# A nanobody against a PadR family regulator

The surface covered by this nanobody, on a PadR family transcriptional regulator from Prauserella, comprised an acidic helix end and loop, neighbouring strands with aromatic and aliphatic side chains, and part of another helix.

Target sequence: MEISQLLKGVLDLAVLAVLSEEDGYGYDVLRRLRQAGLDEVGDASVYGTLRRLYKAGLLASYVVASEEGPHRKYYSVNEQGRARLAESAKTWQTFATTMNSLLGDAR

Starting nanobody: DVQLQESGGGLVQAGGSLRLSCAASGSTLSSLPVGWWRQAPGKEREFVARIYDRGTTKLADSVKGRFTISIDSAENTLALQMNRLKPEDTAVYYCFAVKNEAYWGQGTQVTVSS

All structures and binding effects described here, however plausible, were predicted rather than measured. Numbering runs sequentially along each chain and follows no antibody scheme. Each variant was made from the best nanobody so far, called the baseline, and only improvements were carried forward.

## 1. T57I

Once T57I was made, the binder was predicted to grip more tightly, and this variant became the baseline. Neither side chain at this CDR2 position touched the target consistently. Framework W37 gained packing against target Y74 while binder E44 lost target A65, so any benefit was probably indirect.

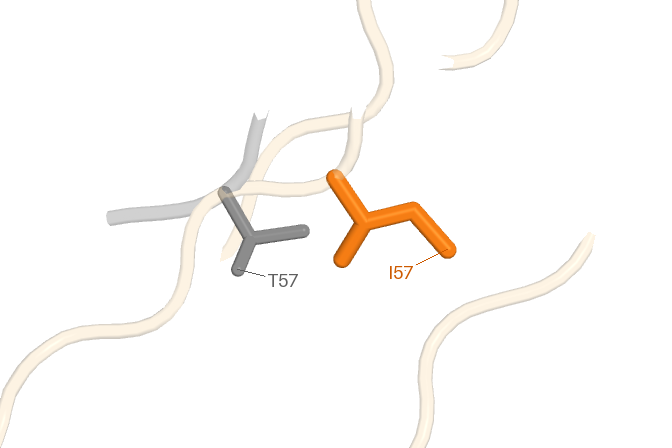
T57I, with the old side chain gray and the new one orange; target residues, blue in other close-ups, are too distant to appear. Each close-up shows one of several predicted models, with close polar atoms joined by dashes; the text goes by what most predictions agree on, which may be fewer bonds.

## 2. K58M and A102E

The computed effect of K58M with A102E was greatly reduced engagement. In CDR2, K58 had only grazed target E21, while A102 in CDR3 had rested on target Y62. No reliable complex emerged. A carboxylate may have suited that aromatic surface poorly, but the two effects were not separated.

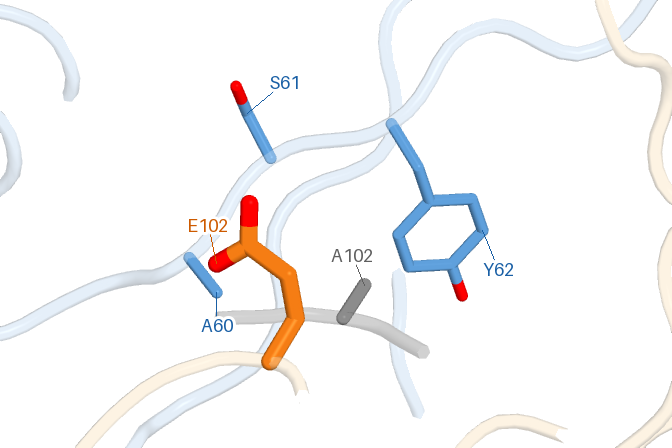
A102E beside target A60, S61 and Y62.

## 3. L32Q, R50W and K99D

Under L32Q, R50W and K99D, the modelled interaction was strongly disfavored, with no dependable binding geometry. Tryptophan could not reproduce the salt bridge from CDR2 R50 to target D23. Aspartate put negative charge where CDR3 K99 had met target E79, while CDR1 L32 had merely brushed target R82. Either charge change could have contributed.

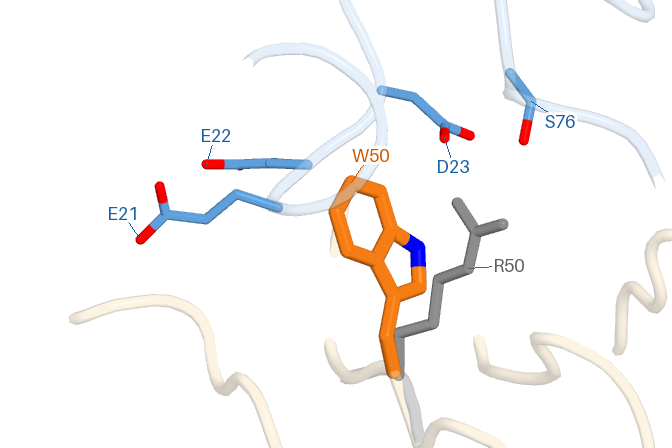
R50W, superimposed on the baseline pose, with target E21, E22, D23 and S76.

## 4. A102Y

Our calculations indicated that A102Y alone strongly disfavored complex formation. Alanine had fitted against target Y62, whereas the tyrosine variant could not be placed with confidence. The site probably lacked room for a second ring.

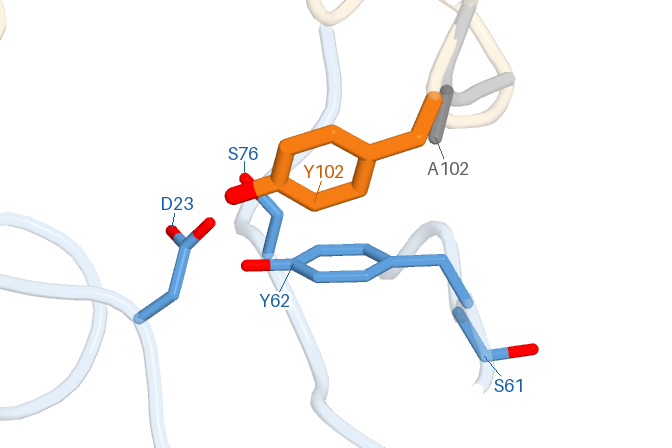
A102Y, overlaid on the baseline pose, with target D23, S61, Y62 and S76.

## 5. T56R and K58N

With T56R and K58N in CDR2, the binder was expected to hold more tightly, and both entered the baseline. R56 reached target E21, where threonine had made no lasting contact. N58 replaced lysine's glancing touch with a hydrogen bond to the target E21 backbone and packing against target E22. The binder shifted, and its Y52 gained a hydrogen bond to target D23. Better-placed donors plausibly suited this oxygen-rich patch.

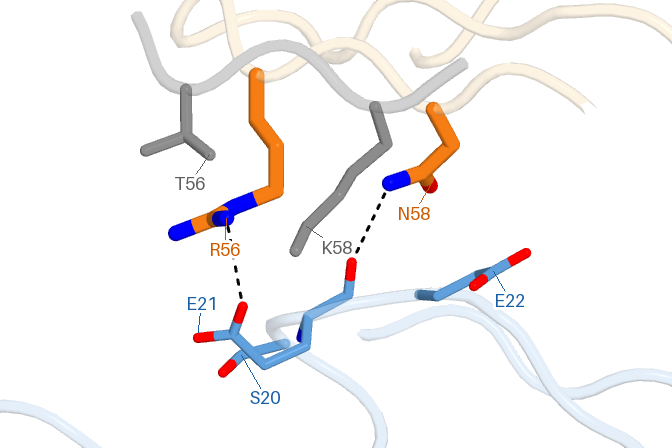
T56R and K58N beside target S20, E21 and E22.

## 6. N58V, F96W and V98M

Predicted engagement fell sharply with N58V, F96W and V98M, and no convincing complex formed. Valine lacked the amide of N58, which had hydrogen-bonded to the target E21 backbone. Both CDR3 mutations added bulk near target Y62, previously grazed by F96 and contacted by V98. Lost bonding and crowding were both possible causes.

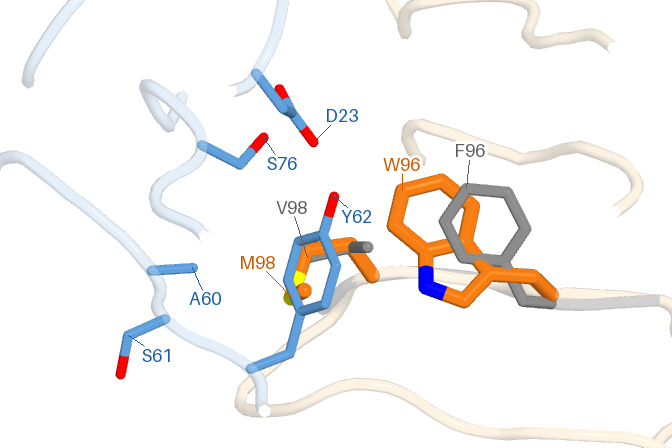
F96W and V98M, placed on the baseline pose, near target A60, Y62 and S76.

## 7. R56K and F96I

Under R56K and F96I, interaction was predicted to be disfavored. K56 formed a salt bridge and a backbone-directed hydrogen bond with target E21, and I96 met target Y62 more fully than phenylalanine had. However, the binder moved, losing its N58 hydrogen bond to target E21 and its Y52 packing against target D23. These losses may have outweighed the local gains.

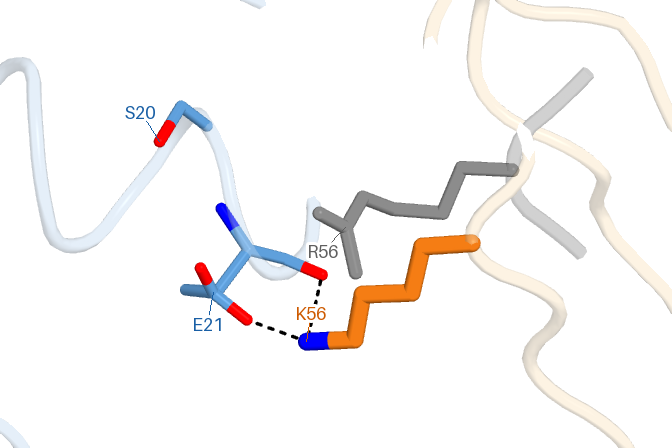
R56K beside target S20 and E21.

## 8. Y52R and N58F

Calculations indicated that Y52R with N58F strongly disfavored binding. Y52 had hydrogen-bonded to both the backbone and side chain of target D23; in the shifted complex, arginine engaged target S20 and E21 instead. F58 lay against target E21 without asparagine's hydrogen bond. A new salt bridge from R52 apparently could not compensate for the disrupted CDR2 network.

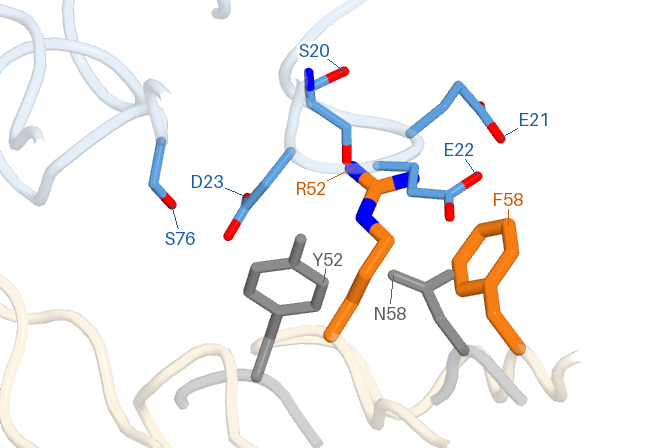
Y52R and N58F with target S20, E21, E22 and D23.

## 9. E101Q

Once E101Q was made in CDR3, the predicted grip loosened. Glutamate and glutamine both only skimmed target S61, so the contacts did not explain the loss.

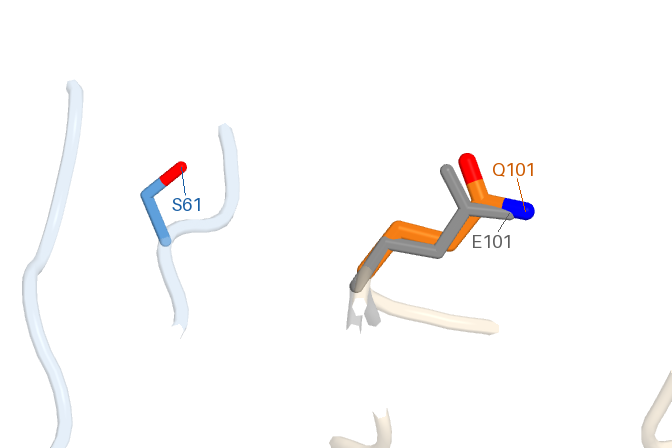
E101Q beside target S61.

## 10. N58T and V98T

The modelled effect of N58T with V98T was much poorer engagement, without a trustworthy pose. The shorter T58 may have missed the target E21 backbone that asparagine had reached. T98 kept valine's shape but introduced a hydroxyl where nonpolar atoms had met target Y62. Neither mutation was tested alone.

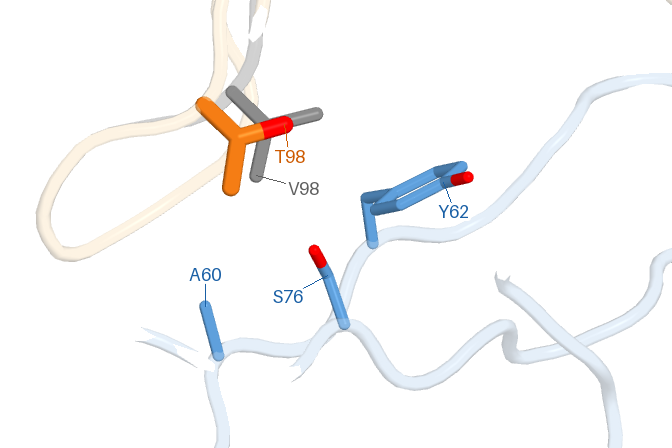
V98T with target A60, Y62 and S76.

## 11. P33Q and R54S

Under P33Q and R54S, the computed interaction was favored, and both joined the baseline. In CDR1, proline had scarcely reached target S76, whereas glutamine hydrogen-bonded to target D23 and S76. In CDR2, serine gave up packing against target R82 but removed a positive charge beside it. Added bonding, relieved repulsion or both could explain the gain.

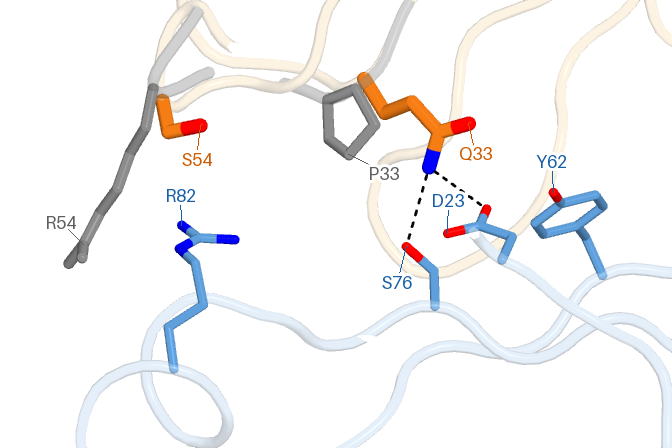
P33Q and R54S with target D23, Y62, S76 and R82.

## 12. R56T

Our calculations indicated that the reversion R56T disfavored complex formation. Arginine had hydrogen-bonded to the backbone of target S20 and E21. Threonine made no persistent contact, and binder N58 also lost its bond to target E21. This isolated the value of arginine, probably its long reach to the carbonyls at the helix end.

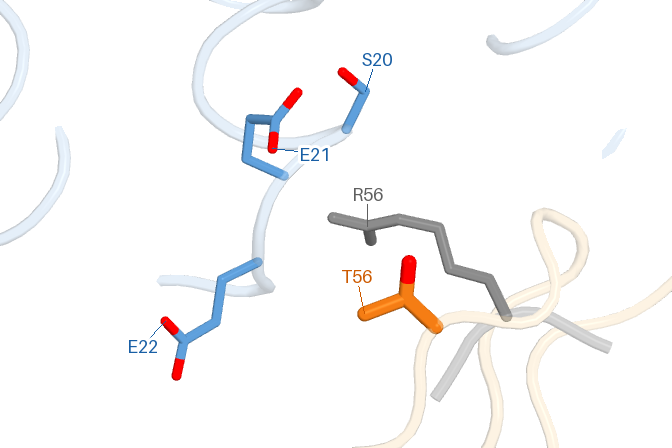
R56T beside target S20, E21 and E22.

## 13. S54T and A102I

With S54T and A102I, the binder was predicted to hold far more loosely. T54 lost serine's faint contact with target R82. I102 still lay against target Y62, but the binder shifted, breaking framework contacts with target V64, R72 and Y74. As with A102Y, bulk at position 102 was a plausible cause, although S54T could not be excluded.

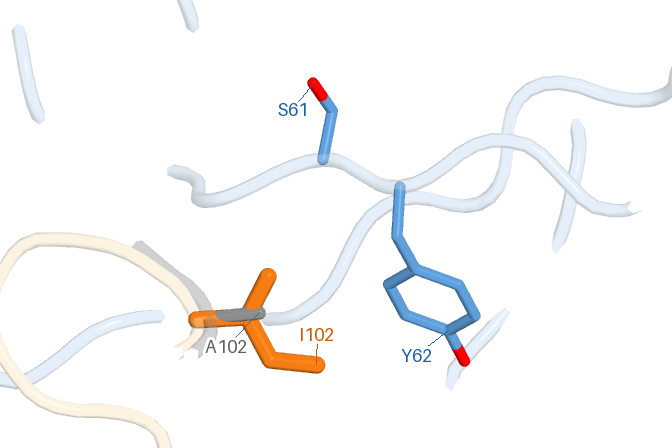
A102I with target S61 and Y62, the old binder overlaid on the new pose.

## 14. F96Y, V98L and A102G

Predicted engagement improved with F96Y, V98L and A102G, which all passed into the baseline. L98 extended valine's contact with target Y62 to target A60, while Y96 and G102 touched that tyrosine more lightly than their predecessors. Binder R45, N100 and W104 gained hydrogen bonds to the backbone of target A65, S61 and V63, respectively, although N58 lost its hold on target E21 and E22. Together, the mutations may have let CDR3 settle closer along the strand.

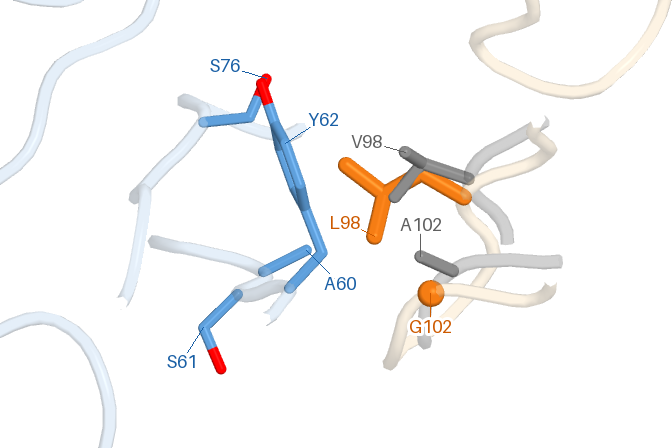
V98L and A102G with target A60, S61, Y62 and S76.

## 15. N58Q, Y96P and G102E

Under N58Q, Y96P and G102E, modelled binding was heavily disfavored, and no credible arrangement emerged. The replaced residues had only brushed the target, N58 at the acidic patch and the others near target Y62. Proline may have distorted the binder's strand, and glutamate again enlarged position 102.

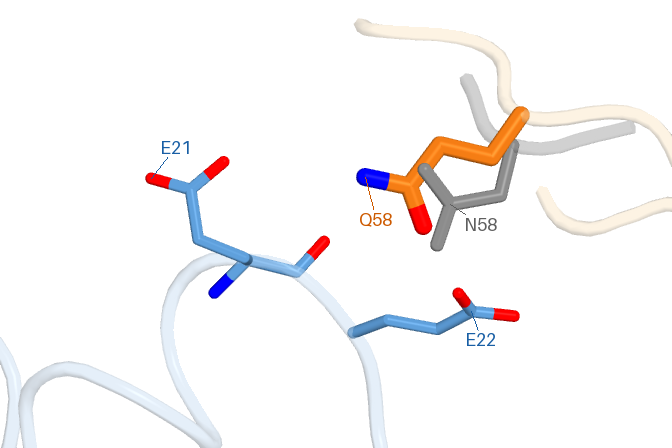
N58Q, superimposed on the baseline pose, beside target E21 and E22.

## 16. D53S and N100G

Calculations indicated that D53S with N100G disfavored association. Serine abolished the salt bridge from CDR2 to target R82. In CDR3, G100 lost the main-chain hydrogen bond to target S61, perhaps because glycine made the loop more flexible. Either loss could have mattered.

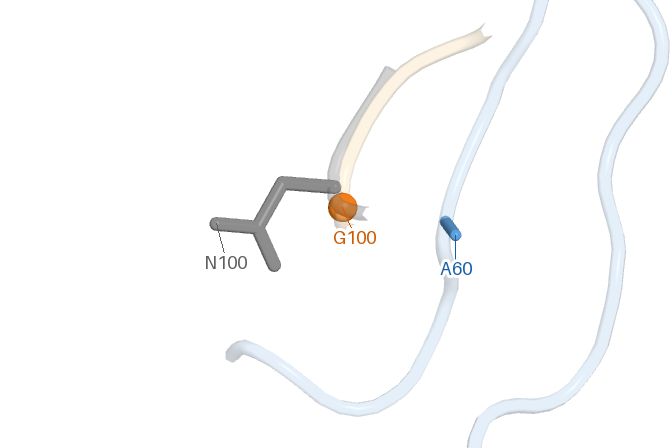
N100G beside target A60.

## 17. Y52R, N100L and E101Q

Once Y52R, N100L and E101Q were made, the expected grip weakened. R52 exchanged tyrosine's hydrogen bonds and packing at target D23 for a salt bridge. L100 kept the main-chain bond to target S61 and added contact with target Y54, while Q101 remained peripheral. Because E101Q had been unfavorable alone, the loss could not be assigned to arginine.

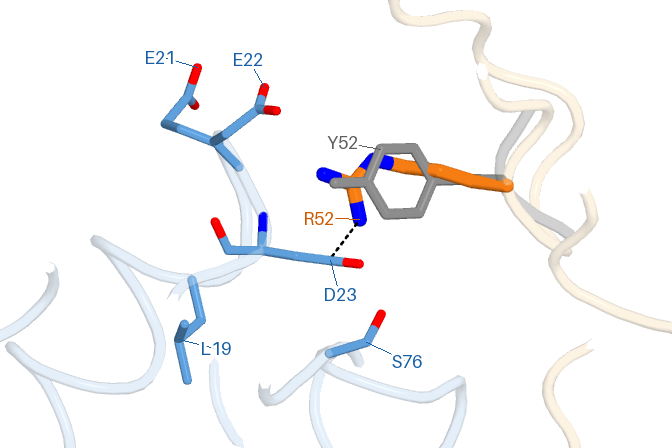
Y52R with target E21, E22, D23 and S76.

## 18. R50Y and L98M

The computed effect of R50Y with L98M was a steep fall in engagement, leaving the pose unresolved. R50 had formed salt bridges with target E22 and D23 and a hydrogen bond with target Y62. Methionine might have disturbed leucine's fit against target A60 and Y62, but the parallel with the R50W variant suggested a cost to losing the positive charge.

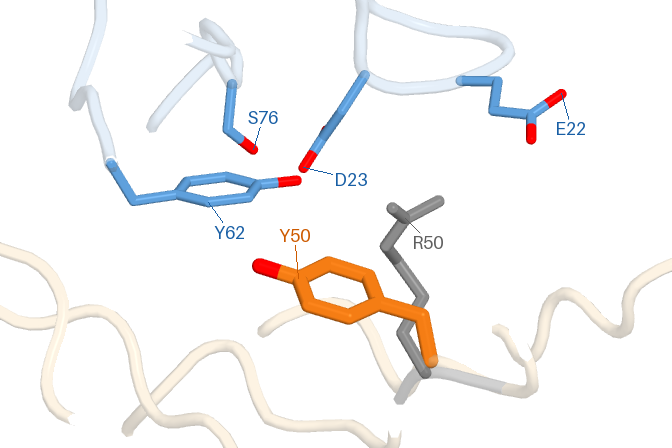
R50Y, overlaid on the baseline pose, with target E22, D23, Y62 and S76.

## The resulting design

Variant 14 was the best overall and was predicted to bind far better than the starting nanobody. It carried P33Q, R54S, T56R, T57I, K58N, F96Y, V98L and A102G.

Final nanobody: DVQLQESGGGLVQAGGSLRLSCAASGSTLSSLQVGWWRQAPGKEREFVARIYDSGRINLADSVKGRFTISIDSAENTLALQMNRLKPEDTAVYYCYALKNEGYWGQGTQVTVSS

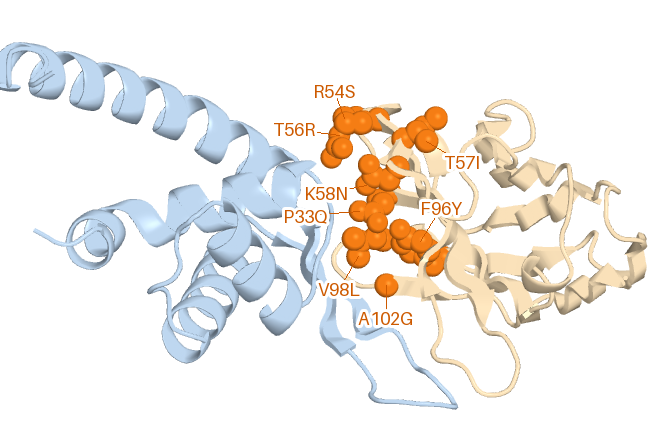
The whole final complex, with the target pale blue, the binder pale orange and side chains that differ from the start as orange spheres.

## What the target asked of a binder

Against target S20 to D23, the predictions favored cations and hydrogen-bond donors: arginine at binder positions 50 and 56, tyrosine at 52 and glutamine at 33. Near target R82, they favored an acidic residue at binder position 53 and a small neutral one at 54.

Along the target's strands, the preferred binder combined nonpolar L98, a very small residue at 102 and a backbone hydrogen bond from position 100. Framework W37, Q39, E44, R45 and W104 completed the interface. Binder I57 and E101 were also favored, for reasons the contacts left unclear.

The predictions argued against bulk at binder position 102, aromatic replacements for R50, and trading the hydrogen bonds of Y52 for charge. Only the preferences at 56, 57, 101 and 102 were supported by single mutations; the rest were inferred from contacts and combined changes.